Researcher: The target is an LprI family lysozyme inhibitor from Photobacterium kishitanii.

Target sequence: MSKVYLFFLLLICFKSIASNNPCDTENGGVIAGYNCVNNKIIIAEKKLDKSYKEALLRINDESPKLITEFNFAQKEWRKYKDAECDFIGKSATDSPWQGVQIKECQLNMILLRAKYIDSVYFG

Starting minibinder: SLSPDEIRAIRIAEKLKKGEATPEDLDELAELLAILYSKQSGAPTAEQLKAAVRDSDGNYDIEKAKKDFVSGVINYLLSQ

In silico complex, binder last:
């Protein structure tokens, strides 16, 4: 009994591990792909939060009066990200993958923003 | 405490795992998943969920539906 249960659990794990791209589930994986991309967004948001907080330290050290403007720019960037990705999703064909496409747009923009913030000189 | 929609989704997901789900069960499960995910931005609609697991003749591909809908219920419950 317990050995059969463990074997079943191992088979489930092997299925997940065997996927070369777990977010590439076009063969019937719309909600699985949606959940997969959302999980990647959670990780990317933590990376962006880290980059953003570290940038605030650099701004405070070099040009503290610009903290308000940097915070405003980040707020406007988030609005732009949401609007752009909504446009991309709505401009796609009426596809079951529309929600996944919206989320992939968001993921890419978050990663690019973190990279940009890491590289920007404040002086 | 599970909502009535959550309880019904779990029951249909169990039928689907056992190979006992009817097409009407799959229609209902897609509707329930759309409701359960509706608070999340960009969540798929019931019609998008159904279309993703139907073949070109409009019939459900049971193995696709099992993989997508059962995991969809599990992942929703784990996120609560």
């Amino acid at each position: 009994m317990s050995k059969v249960y463990l074997f079943f659990l191992l088979l489930i794990c092997f299925k997940s591990i065997a996927s070369n791209n777990p977010c590439d589930t076009e063969n019937g994986g719309v909600i699985a792909g949606y959940n997969c991309v959302n999980n990647k967004i959670i990780i990317a948001e933590k990376k962006l939060d880290k980059s953003y907080k570290e940038a605030l330290l650099r701004i405070n050290d070099e040009s503290p009066k610009l903290i308000t403007e940097f915070n405003f720019a980040q707020k406007e960037w988030r609005k732009y990200k949401d609007a752009e990705c909504d446009f991309i999703g709505k401009s796609a064909t009426d596809s079951p993958w529309q929600g996944v496409q919206i989320k992939e747009c968001q993921l890419n923009m978050i990663l690019l923003r973190a990279k940009y913030i890491d590289s920007v000189y404040f002086g | 405490s599970l909502s009535p929609d959550e309880i019904r989704a779990i029951r249909i997901a169990e039928k689907l795992k056992k190979g006992e789900a009817t097409p009407e069960d799959l229609d209902e499960l897609a509707e329930l998943l759309a409701i359960l995910y509706s608070k999340q931005s960009g969540a798929p609609t019931a019609e998008q969920l159904k279309a993703a697991v139907r073949d070109s003749d409009g019939n459900y591909d049971i193995e696709k539906a099992k993989k997508d809908f059962v995991s969809g219920v599990i992942n929703y419950l784990l996120s609560q």

Modeller: Every structure and outcome here is computed, and none is measured.

Researcher: Is the binder change G42→L affinity-enhancing, affinity-reducing or neutral?

Modeller: Enhancing, by prediction, so it is carried forward. This loop glycine only grazes target Y34, G99 and I102, whereas leucine packs against target I102 and K103, probably burying more nonpolar surface. The pose shifts: binder I74 meets target F14, and binder Q48 loses its hydrogen bond to target Q98.

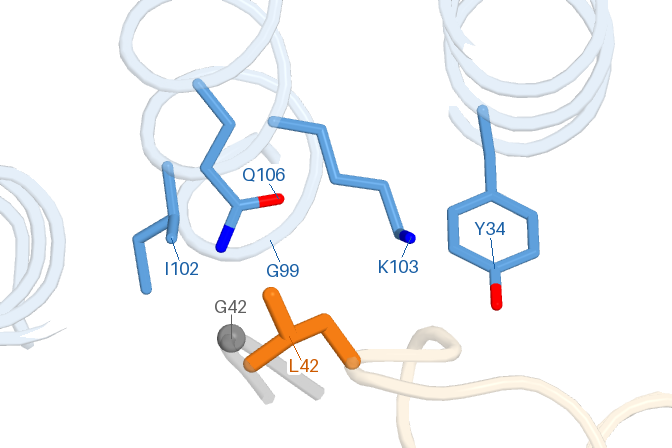
G42→L, with the old residue gray, the new one orange, and target Y34, G99, I102, K103 and Q106 blue. Dashes in these pictures mark polar contacts in a single prediction; some don't hold up in repeat predictions, and the text doesn't count them.

Researcher: Should I worry about binding with Q48→F?

Modeller: Yes, it is predicted to worsen greatly. In helix 3, glutamine hydrogen-bonds to the backbone of target S95 and rests on P96. Phenylalanine gives no reliable pose, perhaps because its ring is bulkier and cannot make that bond.

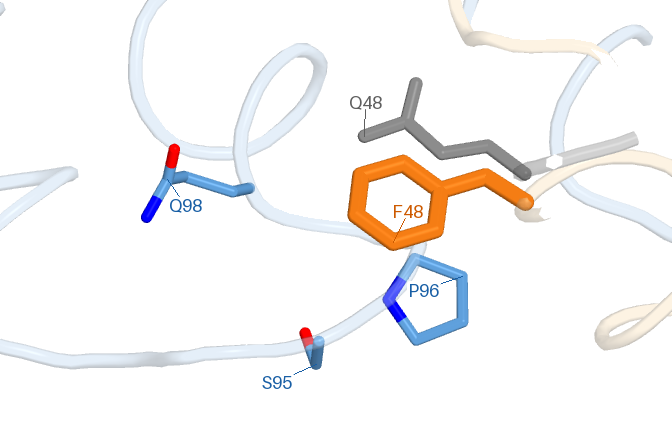
Q48→F beside target S95, P96 and Q98.

Researcher: Would A43→M/L77→E compromise the binder's hold?

Modeller: Yes, the modelled hold weakens. Loop residue 43 still lies against target Y34 and adds a backbone hydrogen bond to it, while residue 77 in helix 4 has no stable contact either way. As the pose moves, binder F69 reaches target I31 and binder I74 leaves target F14. Neither change can be blamed alone.

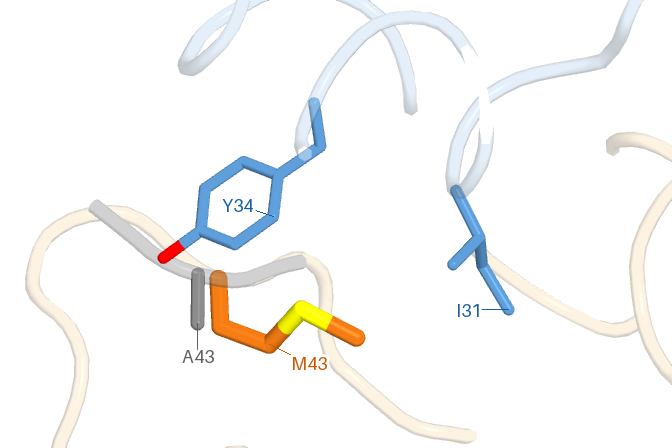
A43→M with target I31 and Y34.

Researcher: Is D68→E a stronger or weaker candidate?

Modeller: Weaker, the predictions suggest. From helix 4, aspartate hydrogen-bonds to the backbone of target V30, I31 and A32, at a helix start where exposed amides suit a carboxylate. Glutamate's extra length seems to spoil that fit: the A32 bond goes, and binder A52 and I74 slip off target V30 and F14 respectively.

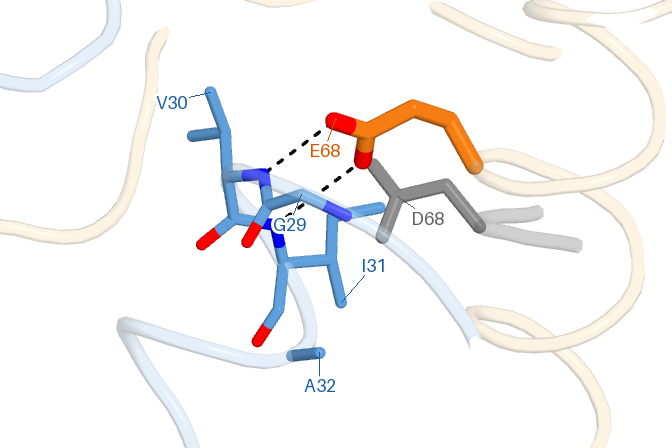
D68→E with target G29, V30, I31 and A32.

Researcher: Does A43→L gain or lose affinity?

Modeller: It loses a great deal of predicted affinity. Alanine sits against target Y34, and with leucine no dependable pose emerges. Flexible methionine keeps that contact, so leucine's branching may be the difficulty.

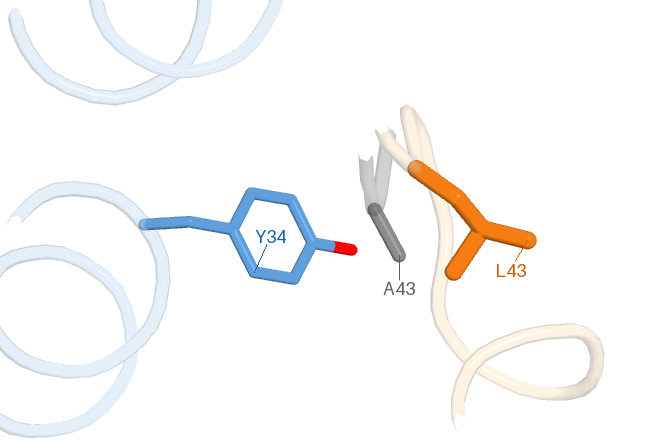
A43→L beside target Y34.

Researcher: Is A13→W deleterious to binding?

Modeller: No, it is computed to be roughly neutral, and is not kept. This helix 1 alanine just brushes target F14, and tryptophan finds no lasting partner. The shifted pose loses binder S41's hydrogen bond to target K103 and binder I74's contact with target F14, apparently at little cost.

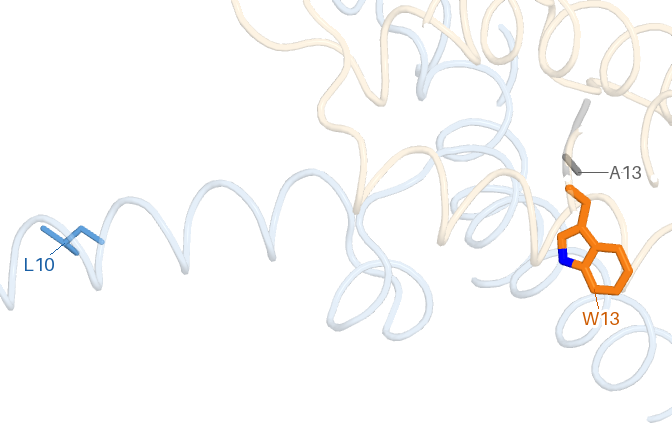
A13→W with target L10.

Researcher: How would you categorise P44→A?

Modeller: As strongly affinity-reducing in the predictions. The loop proline nestles against target V30 and Y34, while alanine leaves the binder's placement uncertain. The ring probably both supplies nonpolar contact and stiffens the loop.

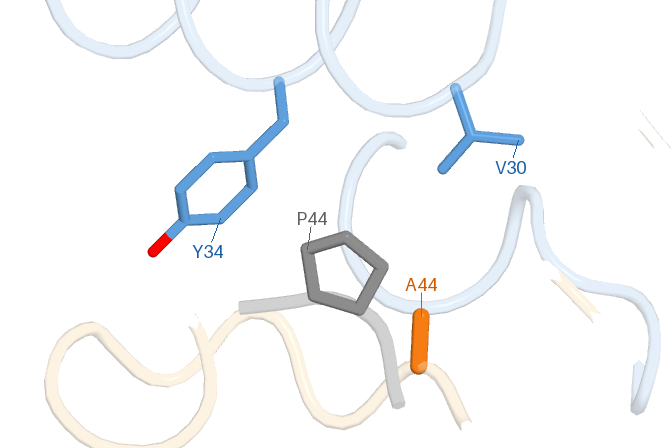
P44→A beside target V30 and Y34.

Researcher: Is L33→R any cause for concern?

Modeller: Yes, binding is expected to be far worse. Leucine in helix 2 touches target I31, and arginine yields no trustworthy pose. A long, charged side chain likely suits this hydrophobic spot poorly.

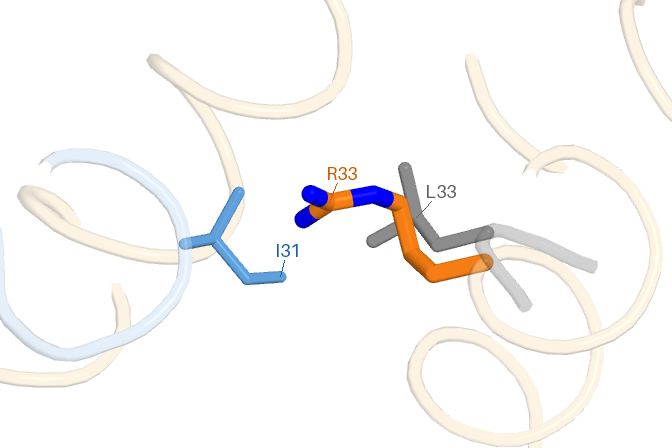
L33→R beside target I31.

Researcher: Would L33→F loosen or tighten the hold?

Modeller: It loosens the predicted hold, though less than arginine does. Phenylalanine keeps the contact with target I31, which binder F69 now shares. The contacts don't explain the decline; leucine's shape may simply fit better.

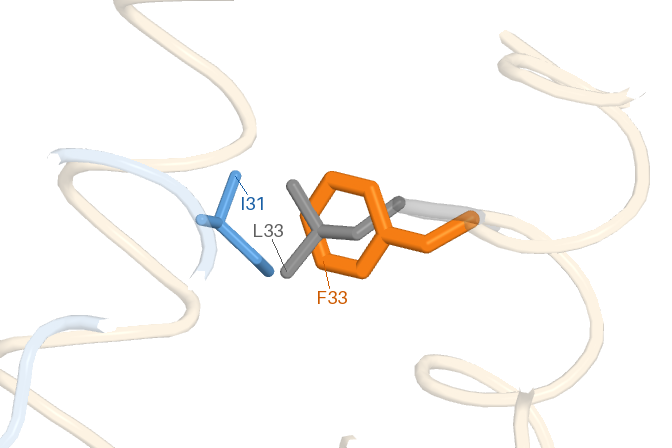
L33→F beside target I31.

Researcher: Would A52→E/F69→L bind more strongly or more weakly?

Modeller: Much more weakly, as modelled, with no convincing pose. Beforehand, binder A52 in helix 3 rests on target V30, and binder F69 in helix 4 skims target I31. Glutamate may crowd the interface, or leucine may unsettle the binder's packing; the effects aren't separated.

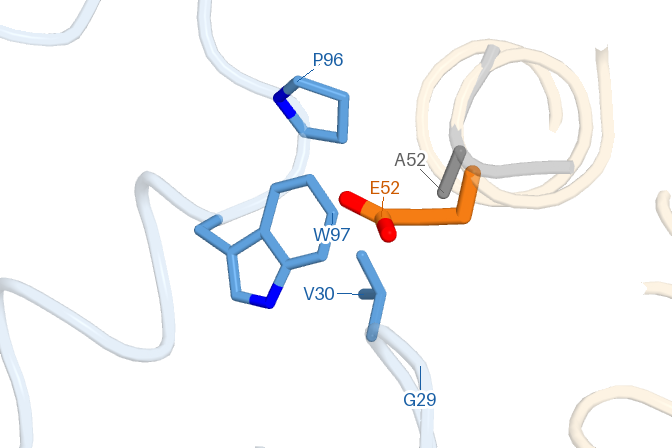
A52→E laid onto the earlier pose, with target G29, V30, P96 and W97.

Researcher: Tell me whether I74→V gains or loses affinity.

Modeller: Neither; predicted affinity is about the same, so isoleucine stays. This helix 4 position trades target F14 for L10, plausibly one hydrophobic contact for a comparable one.

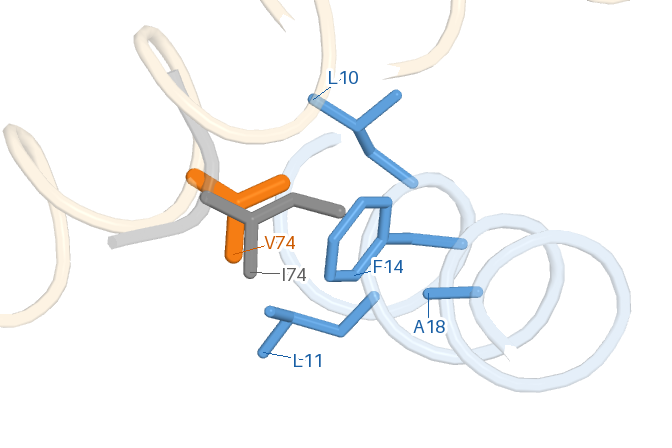
I74→V with target L10, L11, F14 and A18.

Researcher: Is A52→S/V70→I deleterious or advantageous?

Modeller: Advantageous, by prediction, and both changes join the best design so far. Serine keeps alanine's contact with target V30, hydrogen-bonds to its backbone and also touches target G29 and W97. Binder residue 70, in helix 4, leaves target F14, and binder S41 loses its bond to target K103. The small hydroxyl is a plausible source of the gain, but serine is never tried alone.

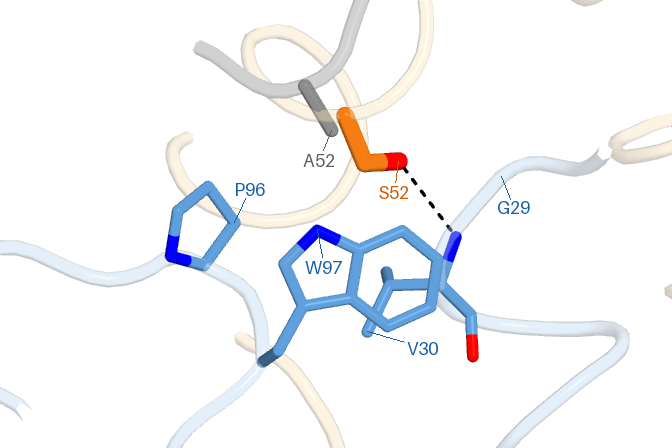
A52→S with target G29, V30, P96 and W97.

Researcher: Which category does P23→D fall into?

Modeller: Affinity-enhancing, as computed, and it is kept. Neither residue at this helix 2 position holds a target contact, so any effect seems indirect. In the new pose, binder K64 meets target N27 and binder D68 meets target G28, while binder S52 leaves target W97.

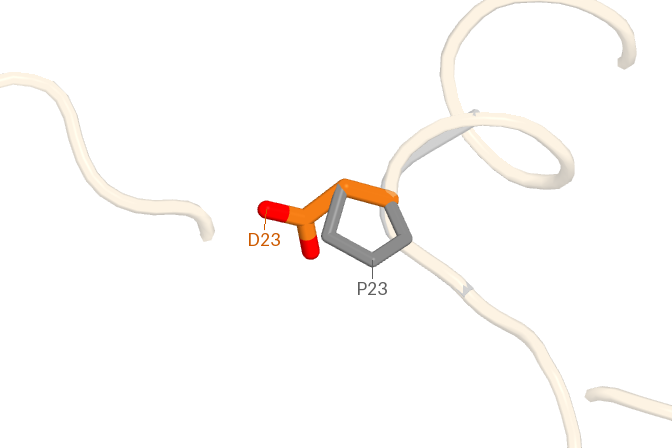
P23→D, with the old binder laid onto the new pose and no target residue near enough to draw.

Researcher: Should L77→F worry me?

Modeller: No, it leaves predicted binding about level, and leucine stays. In the best design so far, binder L77 touches target L9, a contact phenylalanine loses. The shifted pose may compensate, bringing binder I10, S52 and I74 against target L10, W97 and F14 respectively.

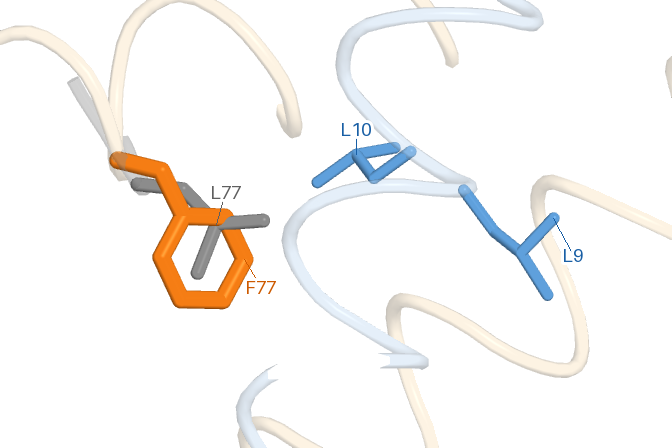
L77→F with target L9 and L10.

Researcher: Would L49→R/S52→T compromise the hold?

Modeller: Yes, severely in the predictions, leaving no credible pose. Binder L49 in helix 3 covers target V30 and I31, and binder S52 fits against target G29 and V30. Arginine could bury a charge and threonine's methyl could crowd the backbone bond; either or both may be responsible.

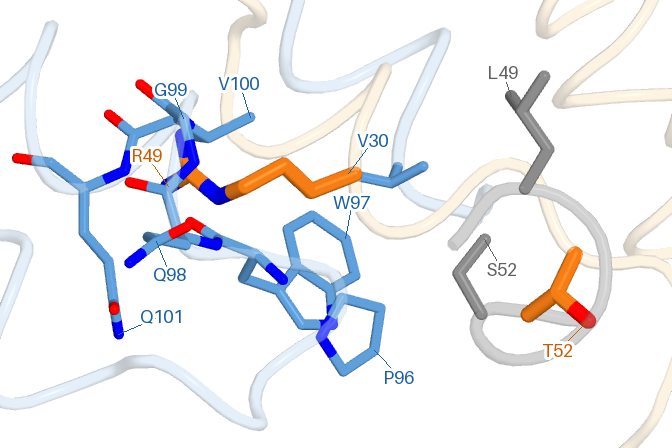
L49→R/S52→T laid onto the earlier pose, near target V30, P96, W97 and Q98.

Researcher: Does N75→D make a stronger or weaker candidate?

Modeller: A far weaker one, by prediction. Asparagine in helix 4 lies against target N35, which aspartate hardly reaches. The new charge may drive the accompanying shift: binder Q40 and S41 gain hydrogen bonds, but binder L49, A51 and S52 lose their packing against target V30, P96 and G29 respectively.

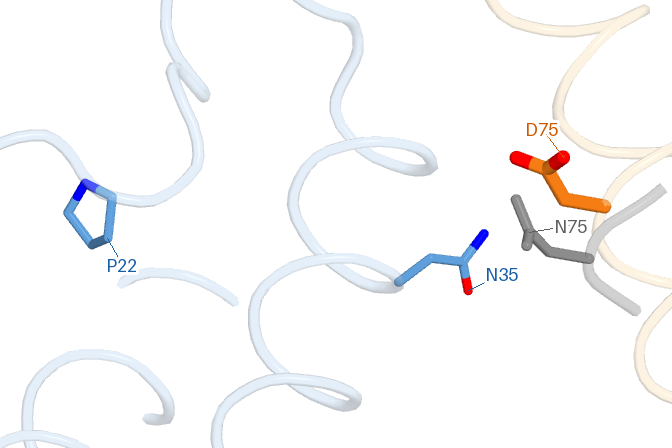
N75→D with target P22 and N35.

Researcher: Does K64→R/N75→D gain or lose affinity?

Modeller: It loses predicted affinity, though less than N75→D alone. In helix 4, arginine gives up lysine's contacts with target N27 and G28. Aspartate swaps target N35 for a salt bridge with target K15, and binder I7 and I10 reach target V4, which may soften the loss. The same helix 3 contacts disappear again.

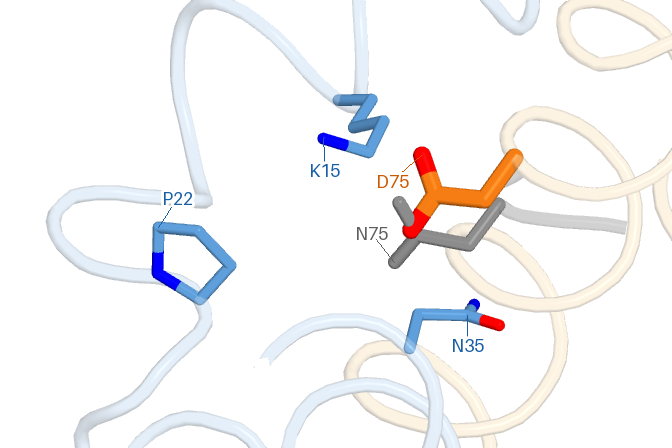
N75→D with target K15, P22 and N35.

Researcher: Is R11→V deleterious?

Modeller: Yes, modelled binding worsens. Arginine in helix 1 only grazes target M1 and Y5, and valine makes no persistent contact. Such faint contacts don't explain the result.

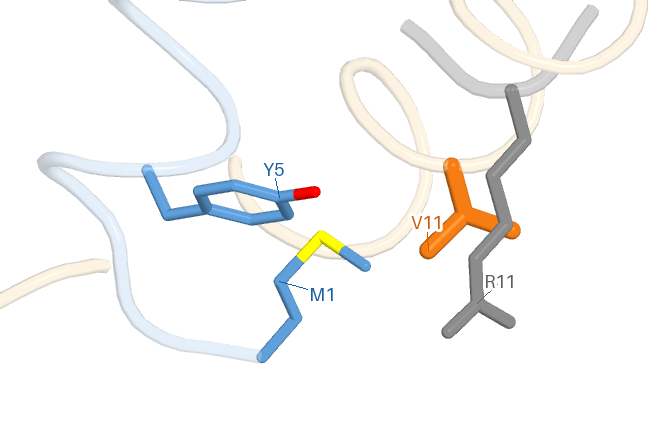
R11→V with target M1 and Y5.

Researcher: Which design is best overall?

Modeller: The one carrying P23→D/G42→L/A52→S/V70→I. It is predicted to bind far better than the start, with a confidently modelled interface.

Its sequence: SLSPDEIRAIRIAEKLKKGEATDEDLDELAELLAILYSKQSLAPTAEQLKASVRDSDGNYDIEKAKKDFISGVINYLLSQ

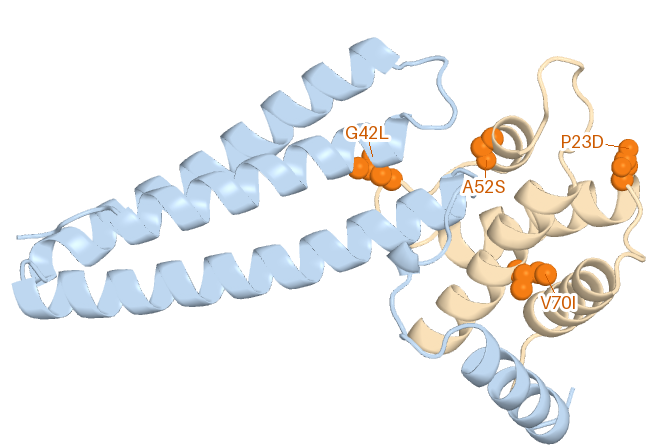
The final complex, with the target pale blue, the binder pale orange and the changed side chains as orange spheres.

Researcher: What does this target want from a binder?

Modeller: The predictions favor close-fitting, largely nonpolar side chains around target V30, I31 and Y34, supplied by binder L33, Y37, A43, P44 and L49, with L42 extending the patch to target I102 and K103. They favor short polar side chains for the target backbone from G29 to A32: aspartate at binder position 68 and probably serine at 52. Neutral binder N75 suits target N35, and binder D23 and R11 are preferred for less evident reasons.

They disfavor arginine or phenylalanine at binder position 33, leucine at 43, alanine at 44, phenylalanine at 48, a longer acid at 68 and aspartate at 75. Charged residues at 49 and 52 also look risky, though that evidence comes only from paired changes.